The binder covers a largely helical surface of a helix-turn-helix transcriptional regulator from Fructilactobacillus sanfranciscensis. This surface runs from an aromatic patch, along a helix bearing small and aliphatic side chains, to the end of another helix and its adjoining loop, with charged residues around the margins. The binder is an 89-residue minibinder whose first helix supplies much of the interface. All structures and binding effects described here come from calculation, and none has been measured in a laboratory.

Target sequence: MKEYPKDPEFKRFYDEEASKTELALAVKSLRDQFGLSQVEFAKLVGKTQPIISRIETGETNPSFKLLNEIADKTNKKIEIKFV

Starting binder sequence: SVIFITKEKLKRYAAFVFYNKHLRLQIKKKLKKAGKLKGDKEEDEEAIDAEFDKAMEKGPTVDMFLENPELVDLGMEKGKEYYKADKAQ

Co-folded model of the target and the binder:
């Protein structure tokens, strides 16, 4: 019913913050594919659980370098498209 | 395999993120009022992380947000509260 906020300033804030969640969701989805806890996934990719938690909860936006490290450790490729 | 992200799944995940931002802010305020923040960024972030992890054990979890569309309204409400608090600085 209320898919977008009606307040214009909050809608802009929402859109800006929501656009950042794609990377967080991608990392969470990758961890789900492996069926691993945050601690186990952190060990797999050579990081700590707080780093993984902050990415997945949206506290920090992972750098491209970090995403490449995660991809390498999980035998995945990152594909970027401008649409 | 390929990870597919739908607009609906992204919306629900964004609501989860907004809920978390609000929760972290409330935890920070609580710890600051209790005199438990020392002004060192790394130490304070560790204290906030510990309290955040405790709160997340009780829920709502990320899976609950992805499976329950009604939680989108909760996340949006908490996001608006967070935005107002951040703007009022």
């Amino acid at each position: 019913m209320k898919e977008y906020p009606k307040d214009p300033e909050f809608k802009r804030f929402y859109d800006e913050e929501a656009s950042k969640t794609e990377l967080a969701l991608a990392v969470k989805s990758l961890r789900d594919q492996f069926g691993l806890s945050q601690v186990e996934f952190a060990k797999l990719v050579g990081k700590t659980q707080p780093i993984i938690s902050r990415i997945e909860t949206g506290e920090t936006n992972p750098s491209f370098k970090l995403l490449n490290e995660i991809a390498d450790k999980t035998n995945k490729k990152i594909e970027i498209k401008f649409v | 395999s390929v990870i597919f992200i739908t607009k609906e799944k992204l919306k629900r995940y964004a609501a989860f993120v907004f809920y978390n931002k609000h929760l972290r802010l409330q935890i920070k305020k609580k710890l600051k009022k209790a005199g438990k923040l020392k002004g060192d960024k790394e130490e304070d972030e560790e204290a906030i992380d510990a309290e955040f992890d405790k709160a997340m054990e009780k829920g709502p979890t990320v899976d609950m947000f992805l499976e329950n569309p009604e939680l989108v309204d909760l996340g949006m409400e908490k996001g608006k509260e967070y935005y107002k608090a951040d703007k009022a600085q």

## Step 1: Lys9

Arginine in place of Lys9, in the binder's first helix, is predicted to be neutral. The lysine rests against target Leu25, whereas the arginine keeps the positive charge but only grazes that residue. The starting design remains the running best.

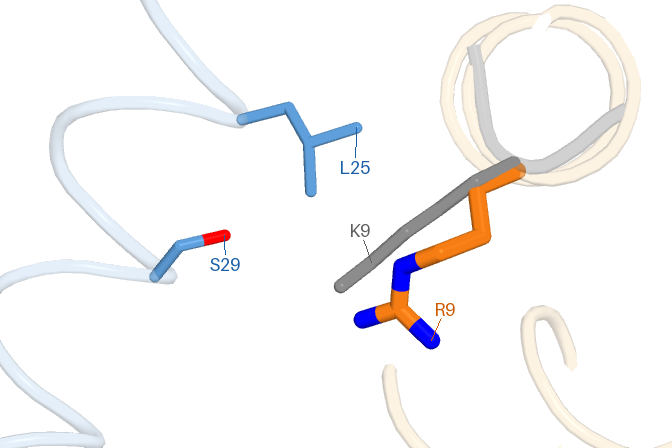
Arginine in place of Lys9 near target Leu25 and Ser29, with the old side chain gray, the new one orange and target residues blue. The close-ups each come from a single predicted structure, whose polar contacts are dashed; a bond that most other predictions lack is treated as absent in the text.

## Step 2: Tyr13 and Arg24

With phenylalanine in place of Tyr13 and tyrosine in place of Arg24, both in the first helix, the binder is predicted to bind worse. Tyr13 lies against target Ala24, Leu25 and Lys28 and hydrogen-bonds to the backbone of target Glu56, while Arg24 forms a salt bridge with target Glu59. The changes remove a hydroxyl and a positive charge, but the variant cannot be placed reliably on the target, and neither can be blamed alone. Both are dropped.

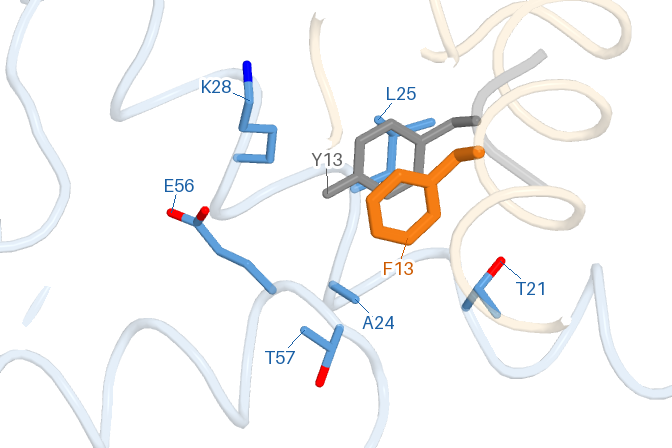
Phenylalanine in place of Tyr13, with target Ala24, Leu25, Lys28 and Glu56.

## Step 3: Tyr13

Serine in place of binder Tyr13 is disfavored by the calculation and is not kept. No dependable model of the new contacts emerges. Serine retains a hydroxyl, but is probably too short to reach the backbone of target Glu56 or to cover the surface beneath the tyrosine ring.

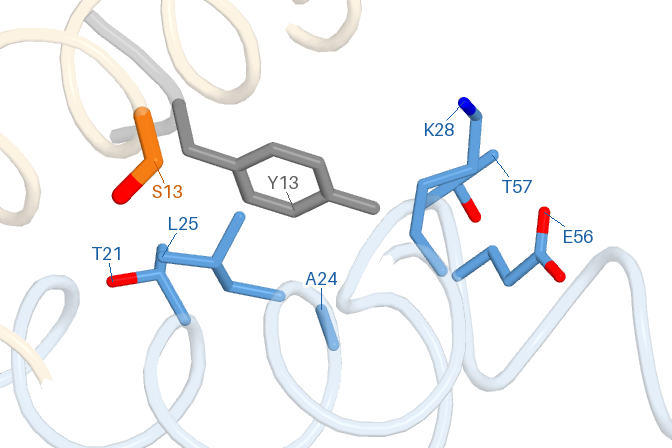
Serine in place of Tyr13, with target Ala24, Leu25, Lys28 and Glu56.

## Step 4: Lys80

Arginine in place of Lys80, in the binder's fourth helix, leaves predicted affinity about the same. Both side chains lie against target Phe10, suggesting that either long, basic residue can cover this ring. Lysine stays.

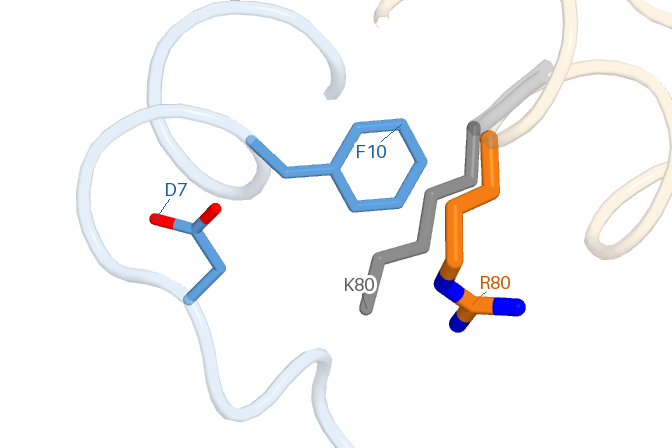
Arginine in place of Lys80, with target Asp7 and Phe10.

## Step 5: Ala14

Tryptophan in place of Ala14, in the binder's first helix, is predicted to be deleterious. The alanine methyl meets target Ala18, where the two helices come close. A rigid indole may be too bulky for this space, although the variant's binding geometry is too uncertain to show a clash. The change is discarded.

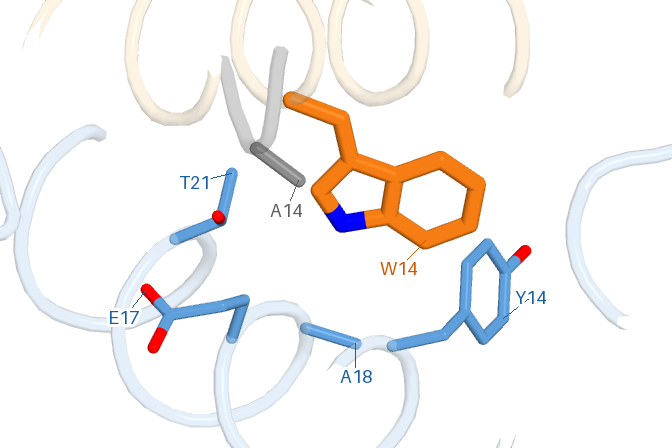
Tryptophan in place of Ala14, with target Tyr14, Glu17, Ala18 and Thr21.

## Step 6: Arg24

With glutamate in place of binder Arg24, predicted affinity decreases. The arginine pairs with target Glu59, so reversing its charge plausibly turns attraction into repulsion. This remains an inference, because the new complex is not modelled with confidence. Arginine is retained.

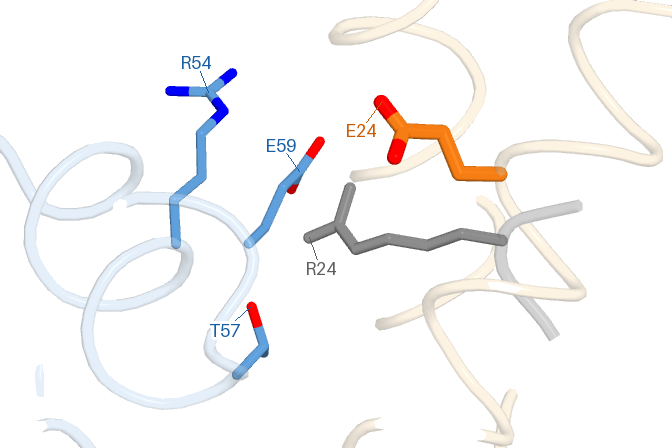
Glutamate in place of Arg24, with target Arg54, Thr57 and Glu59.

## Step 7: Pro60

Isoleucine in place of Pro60, in a binder loop, makes no appreciable difference to predicted binding. Neither residue keeps a consistent contact with the target, and the starting design is still the running best.

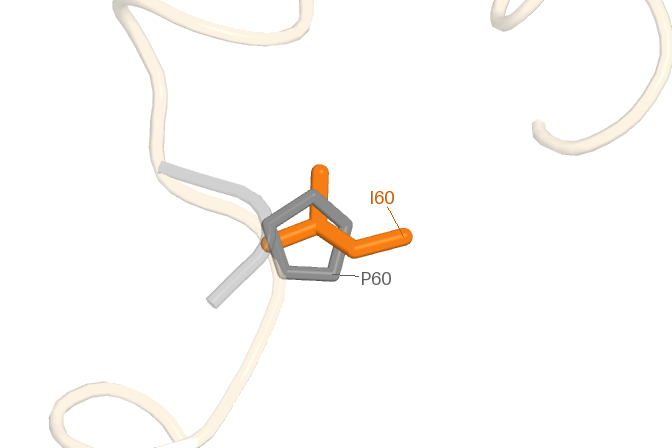
Isoleucine in place of Pro60, with no target residue near enough to be drawn.

## Step 8: Ala14

With glutamine in place of Ala14, the binder is predicted to bind better. Where alanine touches only target Ala18, glutamine reaches target Tyr14, Glu17 and Thr21, and hydrogen-bonds to Thr21 and the Ala18 backbone. Elsewhere, binder Met76 picks up a contact with target Tyr4. A flexible side chain of medium size appears to fill space that alanine leaves empty and that tryptophan may overfill. This variant becomes the running best.

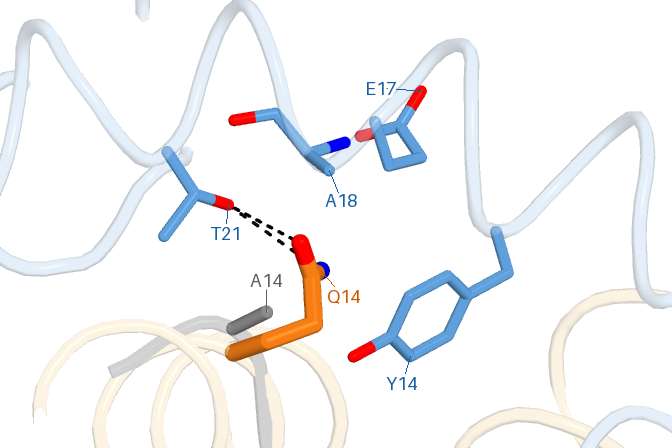
Glutamine in place of Ala14, with target Tyr14, Glu17, Ala18 and Thr21.

## Step 9: Asn20 and Asp53

Alanine in place of Asn20, in the binder's first helix, and leucine in place of Asp53, in its second, are together predicted to be beneficial. Alanine preserves the contact with target Thr57. The aspartate only brushes target Ser53, whereas leucine settles against target Gln49. Binder Asp49 also meets target Pro50, and binder Asp63 regains its salt bridge with target Lys28. In exchange, binder Val17 loses contact with target Gly58, and binder Arg24 loses its salt bridge with target Glu59.

Nonpolar side chains cost less to remove from water, which may explain the gain, but the contributions of the two changes cannot be separated. Both are carried forward.

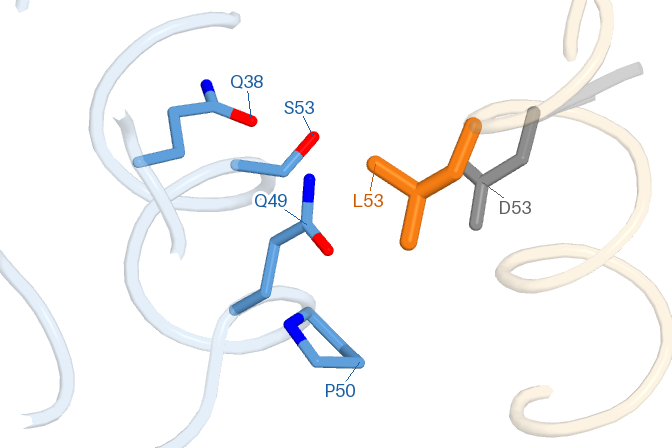
Leucine in place of Asp53, with target Gln38, Gln49, Pro50 and Ser53.

## Step 10: Gln14

Leucine in place of binder Gln14 is neutral in the calculation. Leucine contacts target Tyr14, Glu17, Ala18 and Thr21 but cannot make glutamine's hydrogen bonds. Nearby, binder Tyr13 gains packing against target Glu56, and binder Phe18 loses target Phe10. The tie suggests that filling this space matters more than hydrogen bonding within it. The running best keeps glutamine.

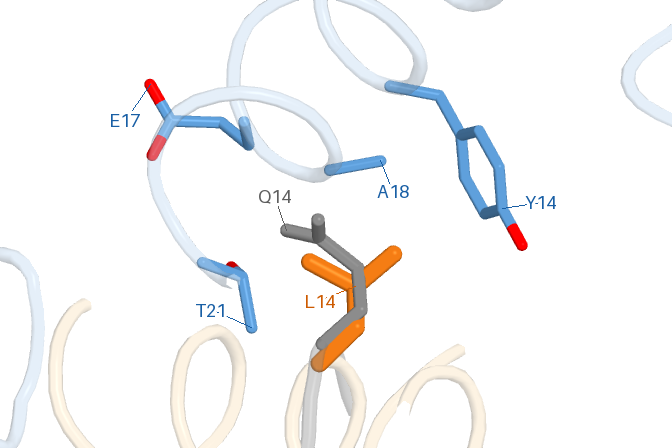
Leucine in place of Gln14, with target Tyr14, Glu17, Ala18 and Thr21.

## Step 11: Tyr83

With leucine in place of Tyr83, in the binder's fourth helix, predicted affinity holds steady. Leucine covers the same target residues, Glu9, Phe10 and Phe13, without the hydrogen bond to Glu9. Elsewhere, binder Arg24 recovers its salt bridge, while binder Gln14 loses its bond to the target backbone. Nonpolar coverage seems sufficient here, but the change is not adopted.

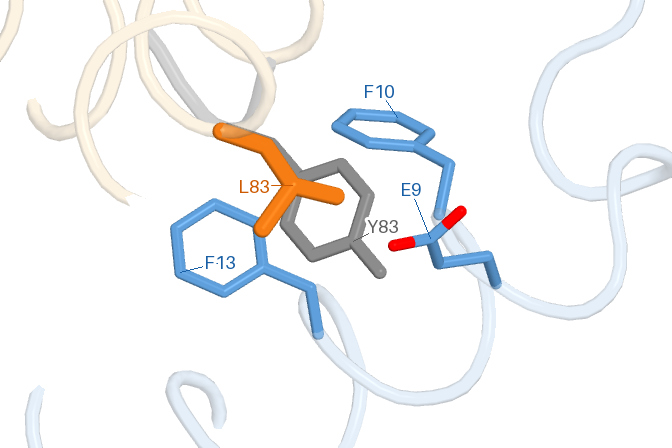
Leucine in place of Tyr83, with target Glu9, Phe10 and Phe13.

## Step 12: Val62

Alanine in place of Val62, in the binder's third helix, is favored by the calculation. Valine presses against target Lys28, which alanine scarcely reaches. Contacts appear elsewhere: binder Ser1 hydrogen-bonds to target Lys76, and binder Ile3 and Tyr13 pack against target Leu30 and Glu56, respectively. The local contact does not explain the gain, though a smaller side chain may let the binder seat more closely. Ala62 joins the running best.

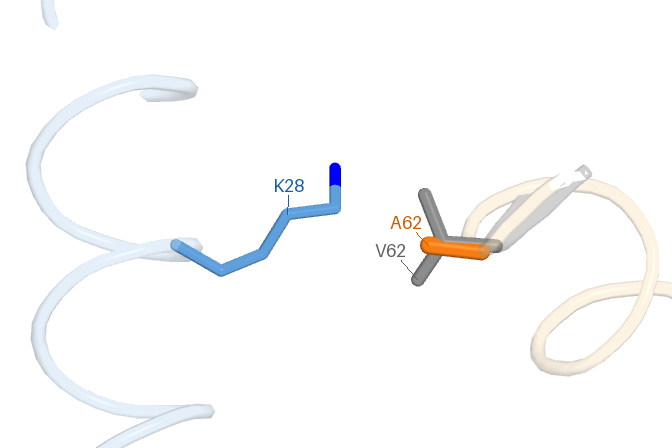
Alanine in place of Val62, with target Lys28.

## Step 13: Tyr83

Leucine in place of binder Tyr83, now alongside Ala62, is again predicted to be neutral. Packing against target Glu9, Phe10 and Phe13 survives, while the hydrogen bond to Glu9 disappears, as does one from binder Lys21 to the backbone of target Gly58. Tyrosine stays, although its hydroxyl looks dispensable.

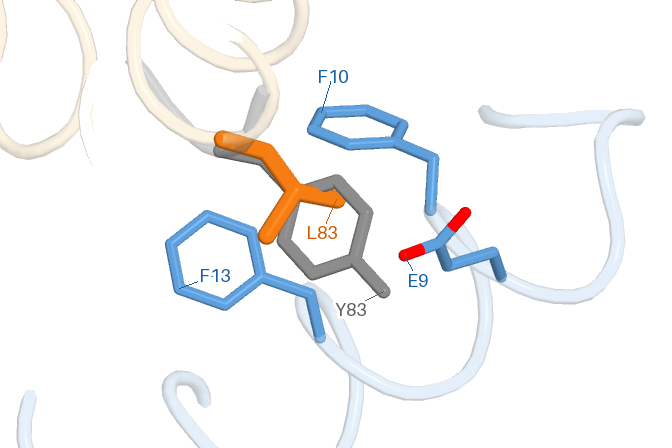
Leucine in place of Tyr83, beside target Glu9, Phe10 and Phe13.

## Step 14: Glu45

Aspartate in place of Glu45, in the binder's second helix, leaves predicted binding essentially unchanged. In the running best, the glutamate forms a salt bridge with target Arg54, which the shorter aspartate hardly contacts. Binder Asp49 also pairs with that arginine and may cushion the loss. Glutamate is retained.

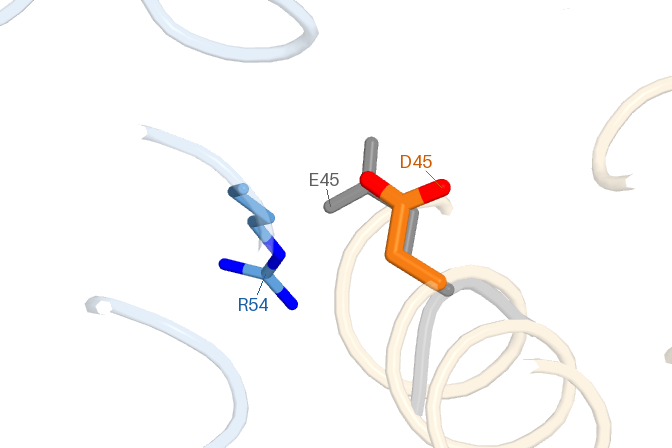
Aspartate in place of Glu45, with target Arg54.

## Step 15: Asp73

Proline in place of Asp73, in the binder's fourth helix, is neither favored nor disfavored by the calculation. Neither residue engages the target steadily, and any strain from proline is not evident in the outcome. The running best stands.

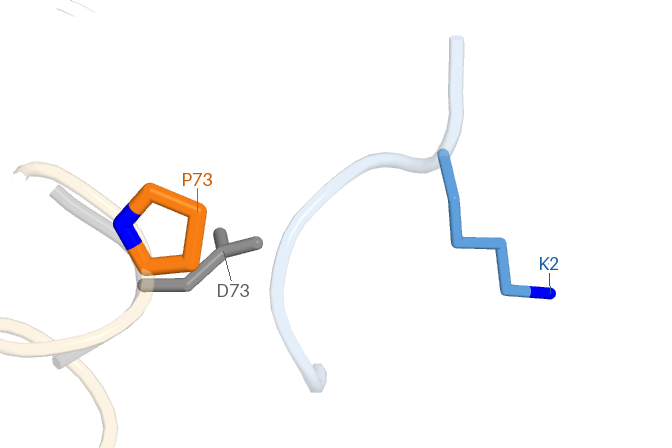
Proline in place of Asp73, with target Lys2.

## Step 16: Val17 and Tyr83

With isoleucine in place of Val17, in the first helix, and leucine in place of Tyr83, the binder is predicted to bind about as well as the running best. Isoleucine keeps valine's contact with target Thr57 and extends to target Thr21. Leucine again covers the aromatic patch without hydrogen-bonding to target Glu9. Binder Lys87 gains packing against that glutamate, and binder Lys21 loses its bond to target Gly58. The added packing brings no net benefit, and neither change is kept.

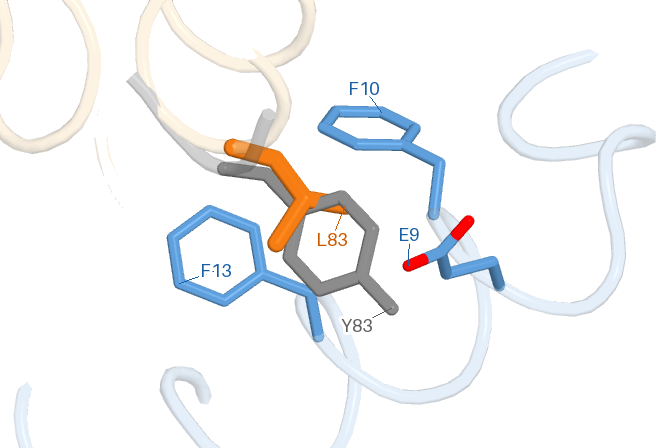
Leucine in place of Tyr83, near target Glu9, Phe10 and Phe13.

## The final design and its interface

The best design overall is that of step 12, which differs from the start by Gln14, Ala20, Leu53 and Ala62. It is predicted to bind far better than the starting design, and its interface is modelled with confidence.

Final binder sequence: SVIFITKEKLKRYQAFVFYAKHLRLQIKKKLKKAGKLKGDKEEDEEAIDAEFLKAMEKGPTADMFLENPELVDLGMEKGKEYYKADKAQ

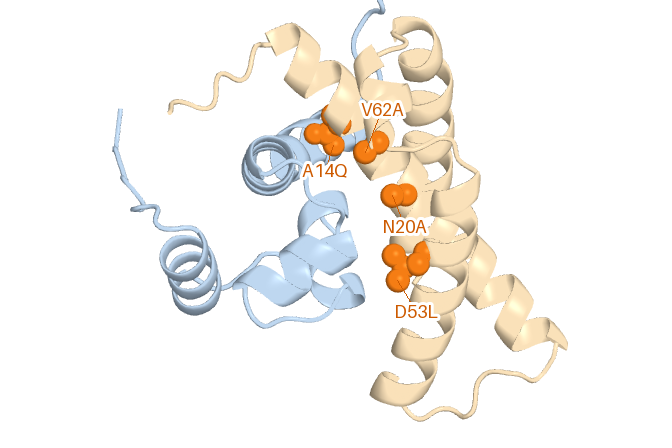
The final complex, with the target pale blue, the binder pale orange and the side chains that differ from the start as orange spheres.

The predictions favor a binder whose first helix fits closely against the target around Thr21, Leu25 and Thr57. At its center, they favor tyrosine at binder position 13, which both packs and bonds to the target backbone, and a medium-sized residue, glutamine or leucine, at 14. Binder Phe18, Met76, Lys80, Tyr82 and Tyr83 cover the target's aromatic patch, where arginine serves about equally at 80 and leucine at 83. Alanine is preferred to valine at binder position 62, and alanine at 20 with leucine at 53 is favored as a pair.

Around the rim, the modelled binder offers acidic side chains to target Lys28 and Arg54 and basic ones to target Glu9, Glu17 and Glu59, although not every salt bridge appears necessary. In the binder, the predictions argue against serine at 13, tryptophan at 14, glutamate at 24, and the combination of phenylalanine at 13 with tyrosine at 24.